The binder covered a patch made mostly of loops, bordered by a short helix and parts of strands, on a WapI family immunity protein from Leptolyngbya sp. PL-A3. The target sequence may represent just one domain of that protein.

Target sequence: MASFRISGDDSEYLSVKVAGRSHAAQDYWDGNWLNADIEIDAGAFRGRYGAYLRAEELLSFRDAITRLYSFDSKEARFETMERQLSINIAGDSLGHFTAKCEAVDQAGIGNRLSFSLSFDQTEIPAMLKGLDAIVREYPVIGKPDI

Starting binder, a 77-residue minibinder: MSKEAELVASIFEVALENFAENLKNNASGLKEAIEAIIRFIEYMRYKAKNLPPEEKDELLEEFEEKLEEILEEFEKQ

In silico complex, binder last:
Amino acid sequence: MASFRISGDDSEYLSVKVAGRSHAAQDYWDGNWLNADIEIDAGAFRGRYGAYLRAEELLSFRDAITRLYSFDSKEARFETMERQLSINIAGDSLGHFTAKCEAVDQAGIGNRLSFSLSFDQTEIPAMLKGLDAIVREYPVIGKPDI
Amino acid sequence: MSKEAELVASIFEVALENFAENLKNNASGLKEAIEAIIRFIEYMRYKAKNLPPEEKDELLEEFEEKLEEILEEFEKQ
Repeated sequence: MASFRISGDDSEYLSVKVAGRSHAAQDYWDGNWLNADIEIDAGAFRGRYGAYLRAEELLSFRDAITRLYSFDSKEARFETMERQLSINIAGDSLGHFTAKCEAVDQAGIGNRLSFSLSFDQTEIPAMLKGLDAIVREYPVIGKPDI
Repeated sequence: MSKEAELVASIFEVALENFAENLKNNASGLKEAIEAIIRFIEYMRYKAKNLPPEEKDELLEEFEEKLEEILEEFEKQ
């Protein structure tokens, strides 16, 4: 089961595990919805919830983190269409990073948790390895203009 | 309106707020903004596809009007 994790200081983390495609269809709109399990351990707060992600959102995030790691960008953003998970990773050009995260347990009506994870550049290769695995298992199907 | 349609409307409100912020911050011109709006309309049609036809049409009309307002605000900046 393909997953990525952002591991922060003090054993805190955000974990995204993709359970599968939500639909059997092979078109862009039906075929690119993914069921994900989100797990959070941030200070006093721990939680687990299901979220709907888009395959293109994960591909875009993988590309953004690649640019962040190579110093072509100062930040990498991930945001799900229905705002169940938002991640903004910013770097300080000295190899330190902060991920500012928002999680919503139920789209439209759910509880919101905001938290931060701090880490250094040594955590980024594992992040990319996890995102690479997700993108390989769940490639973007079709194009939005067809 | 049914409870299913009310949930879809709640999701559309959050998704529309996210869309408006992304459009304001990232779209570089009018053509890009219109293409993004068309994609958002396609998303809404998909998300509402299992609603009764009358409720689907009512929700799509309501949120398409909101998208027109967002485009007008984009054109003013």

The binder's first helix lay along target E82, R83 and the A107 to I109 loop. Its second helix covered target H23, W29, D30, W33 and M81 and reached the tail around P144.

All structures and binding changes described here were computed, and none was confirmed by measurement. Each candidate was compared with the reference, the best design up to that point, whose sequence it inherited apart from the named replacements.

## Candidate 1: A15→L + K47→E

Binder A15 only grazed target M81, while K47 formed a salt bridge with target E82. By the model's reckoning, this candidate was a much weaker binder than the starting design, which remained the reference. No reliable bound arrangement emerged. A glutamate facing target E82 would turn attraction into repulsion, though the larger leucine may also have interfered.

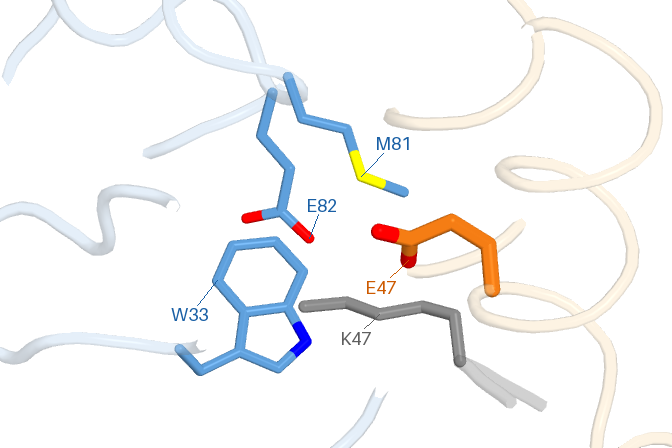
K47→E beside target W33, M81 and E82, with the old side chain gray, the new one orange and target residues blue. These views use one predicted model apiece and draw its polar contacts as dashes; the text follows the consensus of the predictions, so the two can differ.

## Candidate 2: I11→V + Y46→H

Binder I11 rested against target E82 and A107. Y46 hydrogen-bonded to target H23 and also lay on D30 and W33. The pair was predicted to stabilize the complex greatly, and this became the reference.

V11 kept the same partners, while H46 moved onto target W29. Binder V14 shifted from target R83 to E82, and binder E42 gained a hydrogen bond to the backbone of target D145, despite their like charges. The smaller side chains may have let both helices settle more comfortably.

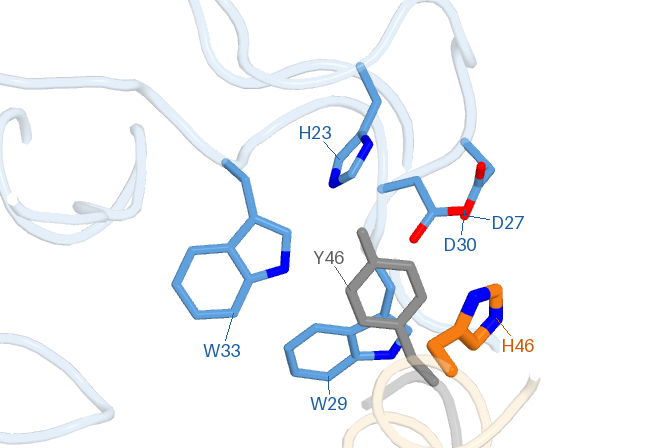
Y46→H among target H23, D27, W29, D30 and W33.

## Candidate 3: I38→M + Y43→R

Binder I38 leaned on target I146. Y43 nestled among target W29, W33 and M81 and hydrogen-bonded to E82. The replacements left the modelled hold far looser and were dropped. The binder could not be placed with confidence. Tyrosine offers a ring for nonpolar neighbours and a hydroxyl for an acid, a combination arginine probably could not imitate, although M38 may have contributed.

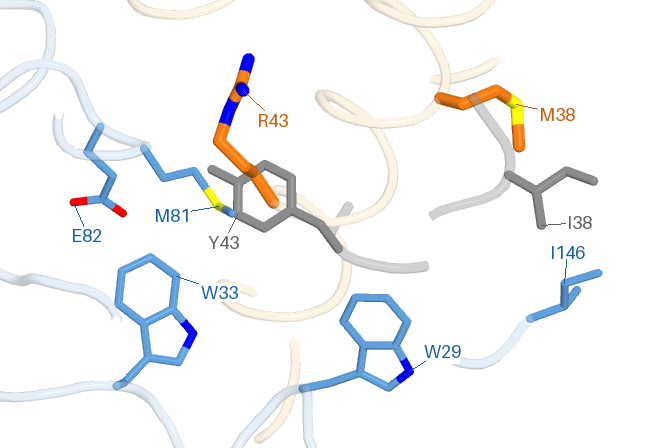
Y43→R and I38→M with target W29, W33, M81, E82 and I146.

## Candidate 4: H46→Y + F63→Y

Binder H46 sat against target W29, and F63, in the third helix, had no lasting target contact. The pair seemed to hurt predicted binding badly and was discarded.

Y46 recovered its earlier contacts with target H23, D30 and W33, but binder K49 lost a salt bridge to target D30. Y63 stayed off the interface. Alongside candidate 2, this suggested that histidine suited position 46 better, though Y63 could have disturbed the binder's own fold.

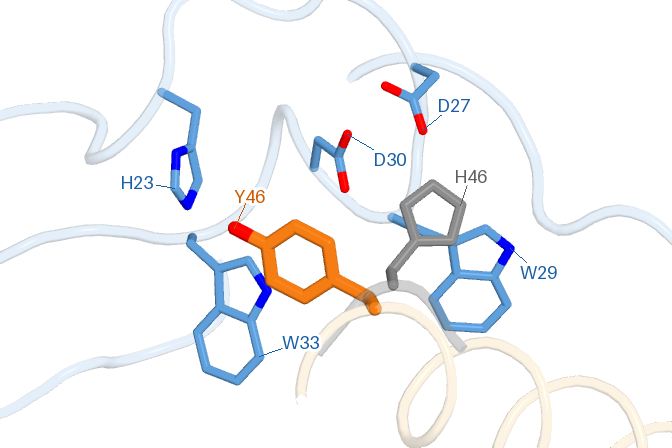
H46→Y among target H23, D27, W29, D30 and W33.

## Candidate 5: V14→L + N22→W

Binder V14 pressed against target E82 and G108, and N22 just brushed target R77. The model rated this a far weaker binder, so the reference stood. It gave no dependable complex. Both replacements added bulk, and leucine may have been too large where the helix ran close to the target's loops.

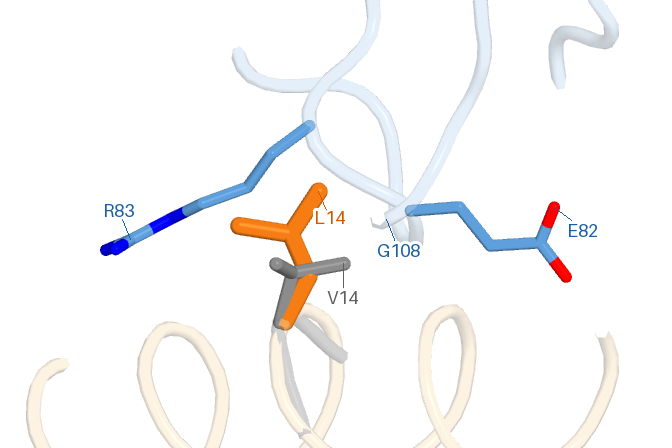
V14→L, laid onto the earlier design's pose, with target E82, R83 and G108.

## Candidate 6: L7→N + E17→D

Binder L7 lay against target I109, and E17 made a salt bridge with target R83. The computed result was a much less stable complex, and neither replacement was kept.

N7 and D17 scarcely reached those partners, and binder E42 lost its backbone hydrogen bond to target D145. Polar asparagine is a poor match for isoleucine, and the shorter acid may have lacked reach.

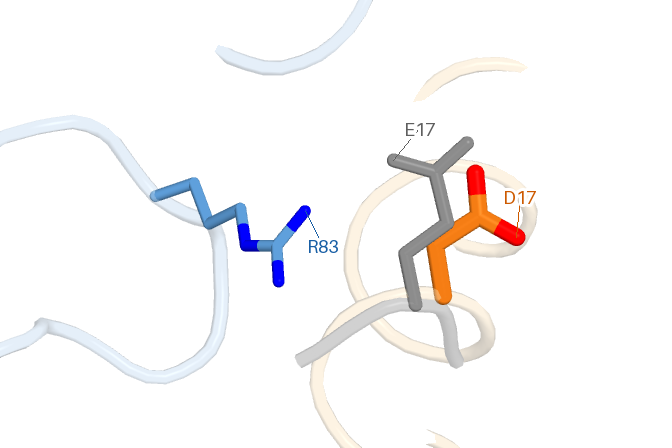
E17→D next to target R83.

## Candidate 7: L7→F + Y43→N

Binder L7 again started on target I109, with Y43 against target W29, W33, M81 and E82. The predicted grip became much looser, and the reference was retained. No convincing bound structure was found. Asparagine would probably leave the tyrosine's space unfilled, although poor fit of F7 could not be excluded.

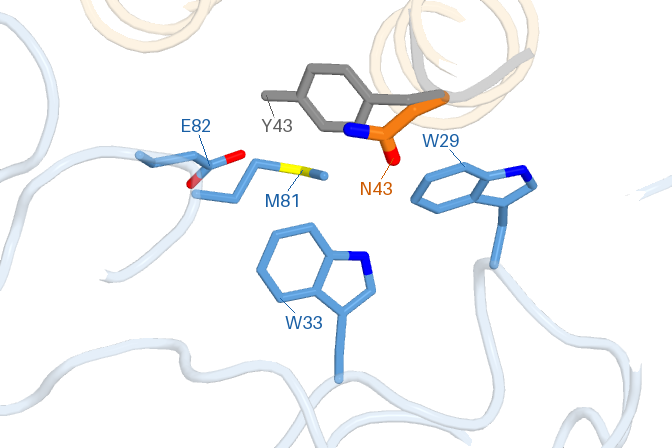
Y43→N, laid onto the earlier design's pose, with target W29, W33, M81 and E82.

## Candidate 8: V14→A + E21→D

Binder V14 contacted target E82 and G108, while E21 paired with the positive charge of target R83. These replacements seemed to help modelled binding, making this the new reference.

A14 only skimmed target M81, E82, R83 and G108. D21 preserved the salt bridge, while binder N18 came off target R83. The contacts alone did not explain the gain, but shorter side chains may have eased crowding.

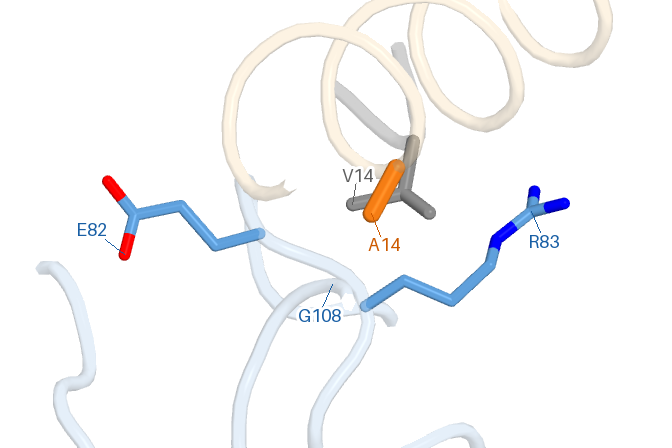
V14→A beside target E82, R83 and G108.

## Candidate 9: E35→A + Y43→R

Binder E35 rested on target I146, and Y43 still occupied its site among target W29, W33, M81 and E82. By the model's estimate, this was a much weaker binder, and it was set aside. Its position on the target was unresolved. Y43→R had now given the same result with different companion replacements, strengthening the inference that this site needed the tyrosine.

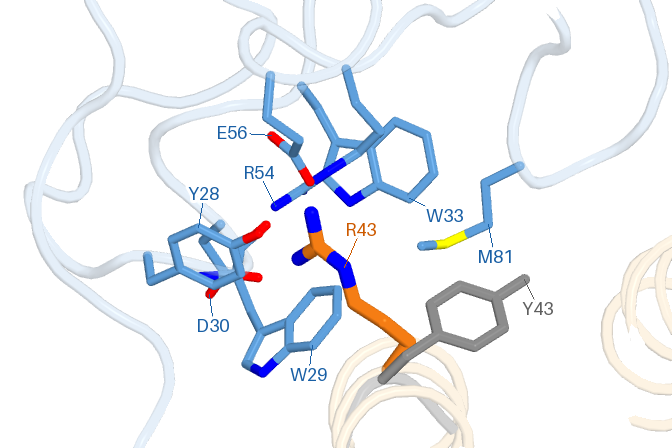
Y43→R, laid onto the earlier design's pose, with target Y28, W29, D30, W33, R54, E56 and M81.

## Candidate 10: D21→E + E42→R

Binder D21 was salt-bridged to target R83. E42 lay on target W29, close to the similarly charged D145. The pair was computed to destabilize the complex severely and was not carried forward.

E21 hardly touched target R83. R42 stayed on target W29, but binder Y43 and H46 lost that ring, and binder R39 left target P144. Removing an apparent charge repulsion may have cost the surrounding packing, though the weakened link to target R83 could also have mattered.

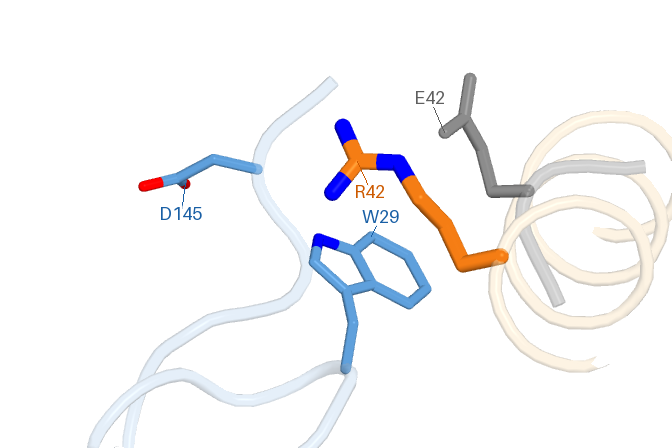
E42→R near target W29 and D145.

## Candidate 11: V11→M + E35→I

Binder V11 fitted against target E82 and A107, and E35 against target I146. The expected hold was far looser, leaving the reference unchanged.

M11 retained only target A107. I35 spread over target W29, P144 and I146, while binder R39 lost target P144 and binder Y43 lost target W29. The new nonpolar contacts may have displaced more useful ones, or methionine may have been too long for position 11.

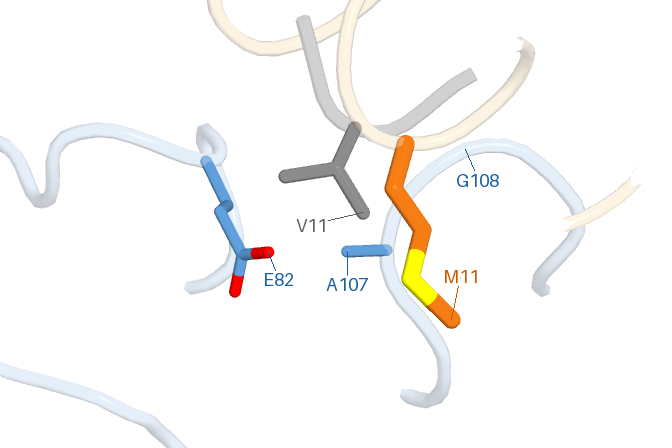
V11→M with target E82, A107 and G108.

## Candidate 12: E17→R + N25→F

In this reference, binder E17 made only slight contact with target R83, as did N25 with target R77. The pair appeared to harm predicted binding greatly and was rejected. The model settled on no trustworthy arrangement. R17 would face another positive charge in target R83, and F25 would offer nothing charged to the polar surface near target R77.

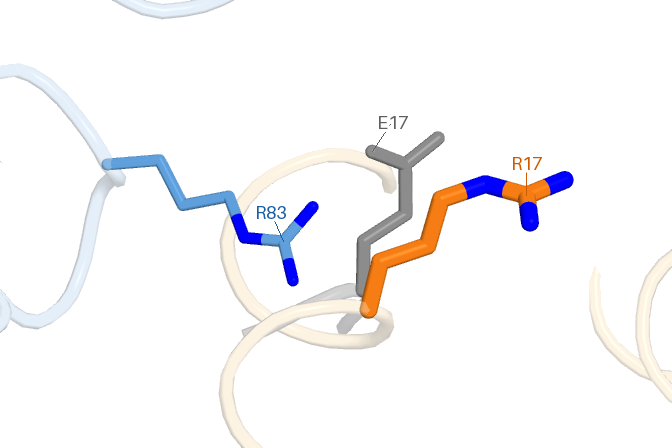
E17→R next to target R83.

## Candidate 13: A14→G + K49→Y

Binder A14 lightly touched target M81, E82, R83 and G108. K49, in a loop, formed a salt bridge with target D30. The model judged this a far weaker binder, and the reference stayed.

The binder sat differently, with G14 lacking any stable contact and Y49 lying on target H23 and D30. Losing the salt bridge may have released one end of the interface, and glycine tends to weaken a helix.

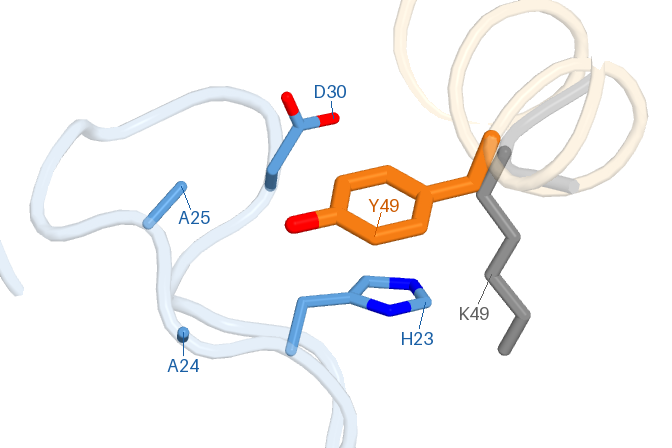
K49→Y, with the old binder laid onto the new pose, near target H23, A24, A25 and D30.

## Candidate 14: A15→V + N25→I

Binder A15 grazed target M81 and E82, and N25 grazed target R77. The predicted outcome was a strongly destabilized complex, so both replacements were dropped. No credible binding position emerged. As in candidate 1, position 15 may have lacked room for more than alanine. Both new residues also branch next to the backbone, which suits helices less well than alanine does.

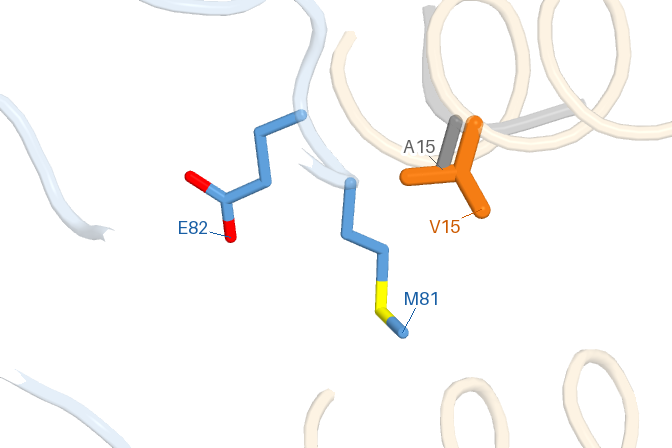
A15→V beside target M81 and E82.

## Candidate 15: S10→Y + E17→W

Binder S10 sat against target G108, while E17 lay at the edge of target R83. The replacements made the computed hold much looser and were not adopted.

Y10 reached target G108 and I109, and W17 lay on target R83, with a hydrogen bond involving backbone. These added contacts did not explain the loss, and they showed that touching more surface need not improve a prediction.

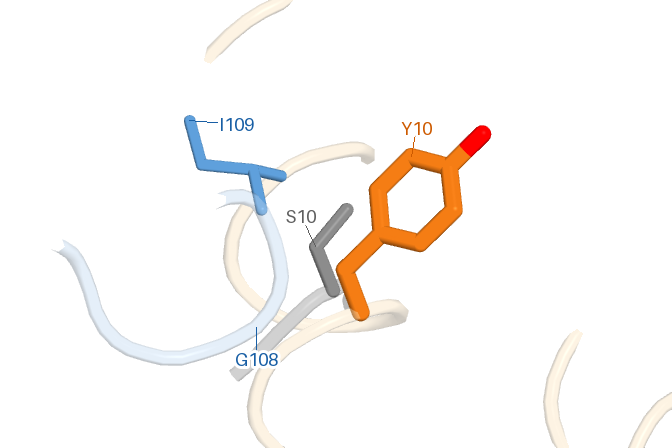
S10→Y with target G108 and I109.

## Candidate 16: E17→D + R39→L

Binder E17 barely met target R83. R39 lay on target W29 and P144 and hydrogen-bonded to the backbone of I146. The pair seemed to matter little for predicted binding, so the reference was kept.

D17 remained marginal, and L39 contacted target W29, R54 and M81. Binder N18 gained a hydrogen bond to the backbone of target T80, but binder Y43 and H46 left target W29, so gains and losses may have balanced. Tolerance of D17 here hinted that L7→N had been the costlier replacement in candidate 6.

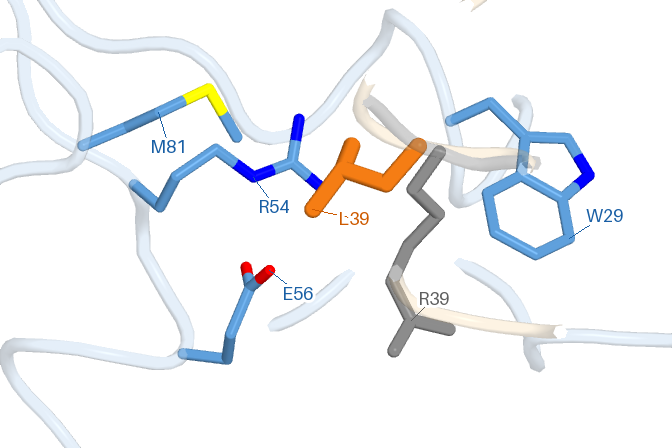
R39→L, with the old binder laid onto the new pose, among target W29, R54, E56 and M81.

## Candidate 17: N25→R + R39→I

Binder N25 was only just in reach of target R77, and R39 spanned target W29, P144 and I146. By the model's reckoning, this was a stronger binder, and it became the reference.

R25 lay against target R77, despite the shared charge, and formed a salt bridge with target E79. I39 packed against target W29, P144 and I146. The new ion pair and a compact nonpolar side chain on a nonpolar patch were both plausible reasons, but their effects were not separated.

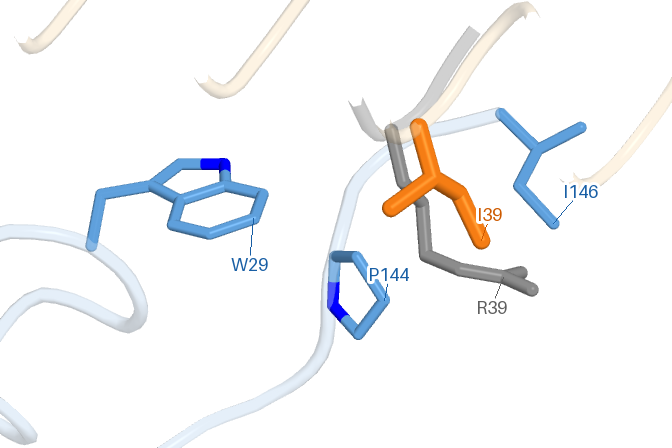
R39→I against target W29, P144 and I146.

## The resulting design

Candidate 17 was the best overall, carrying I11→V + V14→A + E21→D + N25→R + R39→I + Y46→H. Its interface was modelled with confidence, and it was predicted to bind far better than the starting design.

Final binder: MSKEAELVASVFEAALENFADNLKRNASGLKEAIEAIIIFIEYMRHKAKNLPPEEKDELLEEFEEKLEEILEEFEKQ

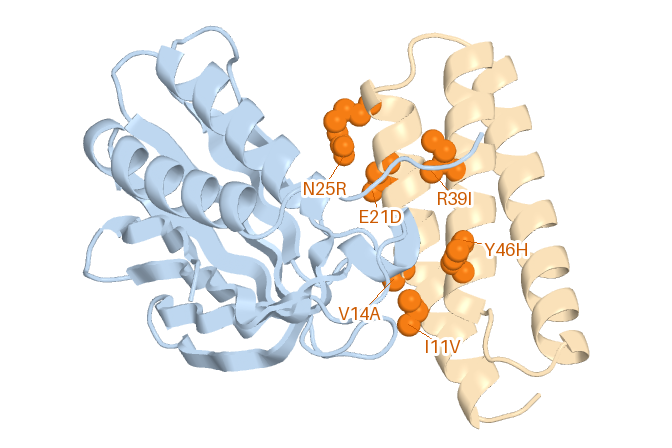
The whole final complex, with the target pale blue, the binder pale orange and side chains that differ from the start as orange spheres.

## What this target wanted

Replacements always came in pairs, so preferences at single positions remained inferences. On the binder's second helix, the predictions favored Y43 as the anchor among target W29, W33, M81 and E82. They also favored H46 and E42 against target W29, and nonpolar I38 and I39 toward the target's tail. Positive charges at binder 47 and 49 matched target E82 and D30.

On the first helix, the predictions favored L7 against target I109 and compact side chains along the target's loops: S10, V11, A14 and A15. Acids at binder 17 and 21 complemented target R83, and binder R25 reached target E79.

The predictions argued against replacing binder Y43, adding bulk at 10, 11, 14 or 15, trimming 14 to glycine, or reversing the charge at 17, 42 or 47. They favored close fit and well-placed charges over simply covering more of the target.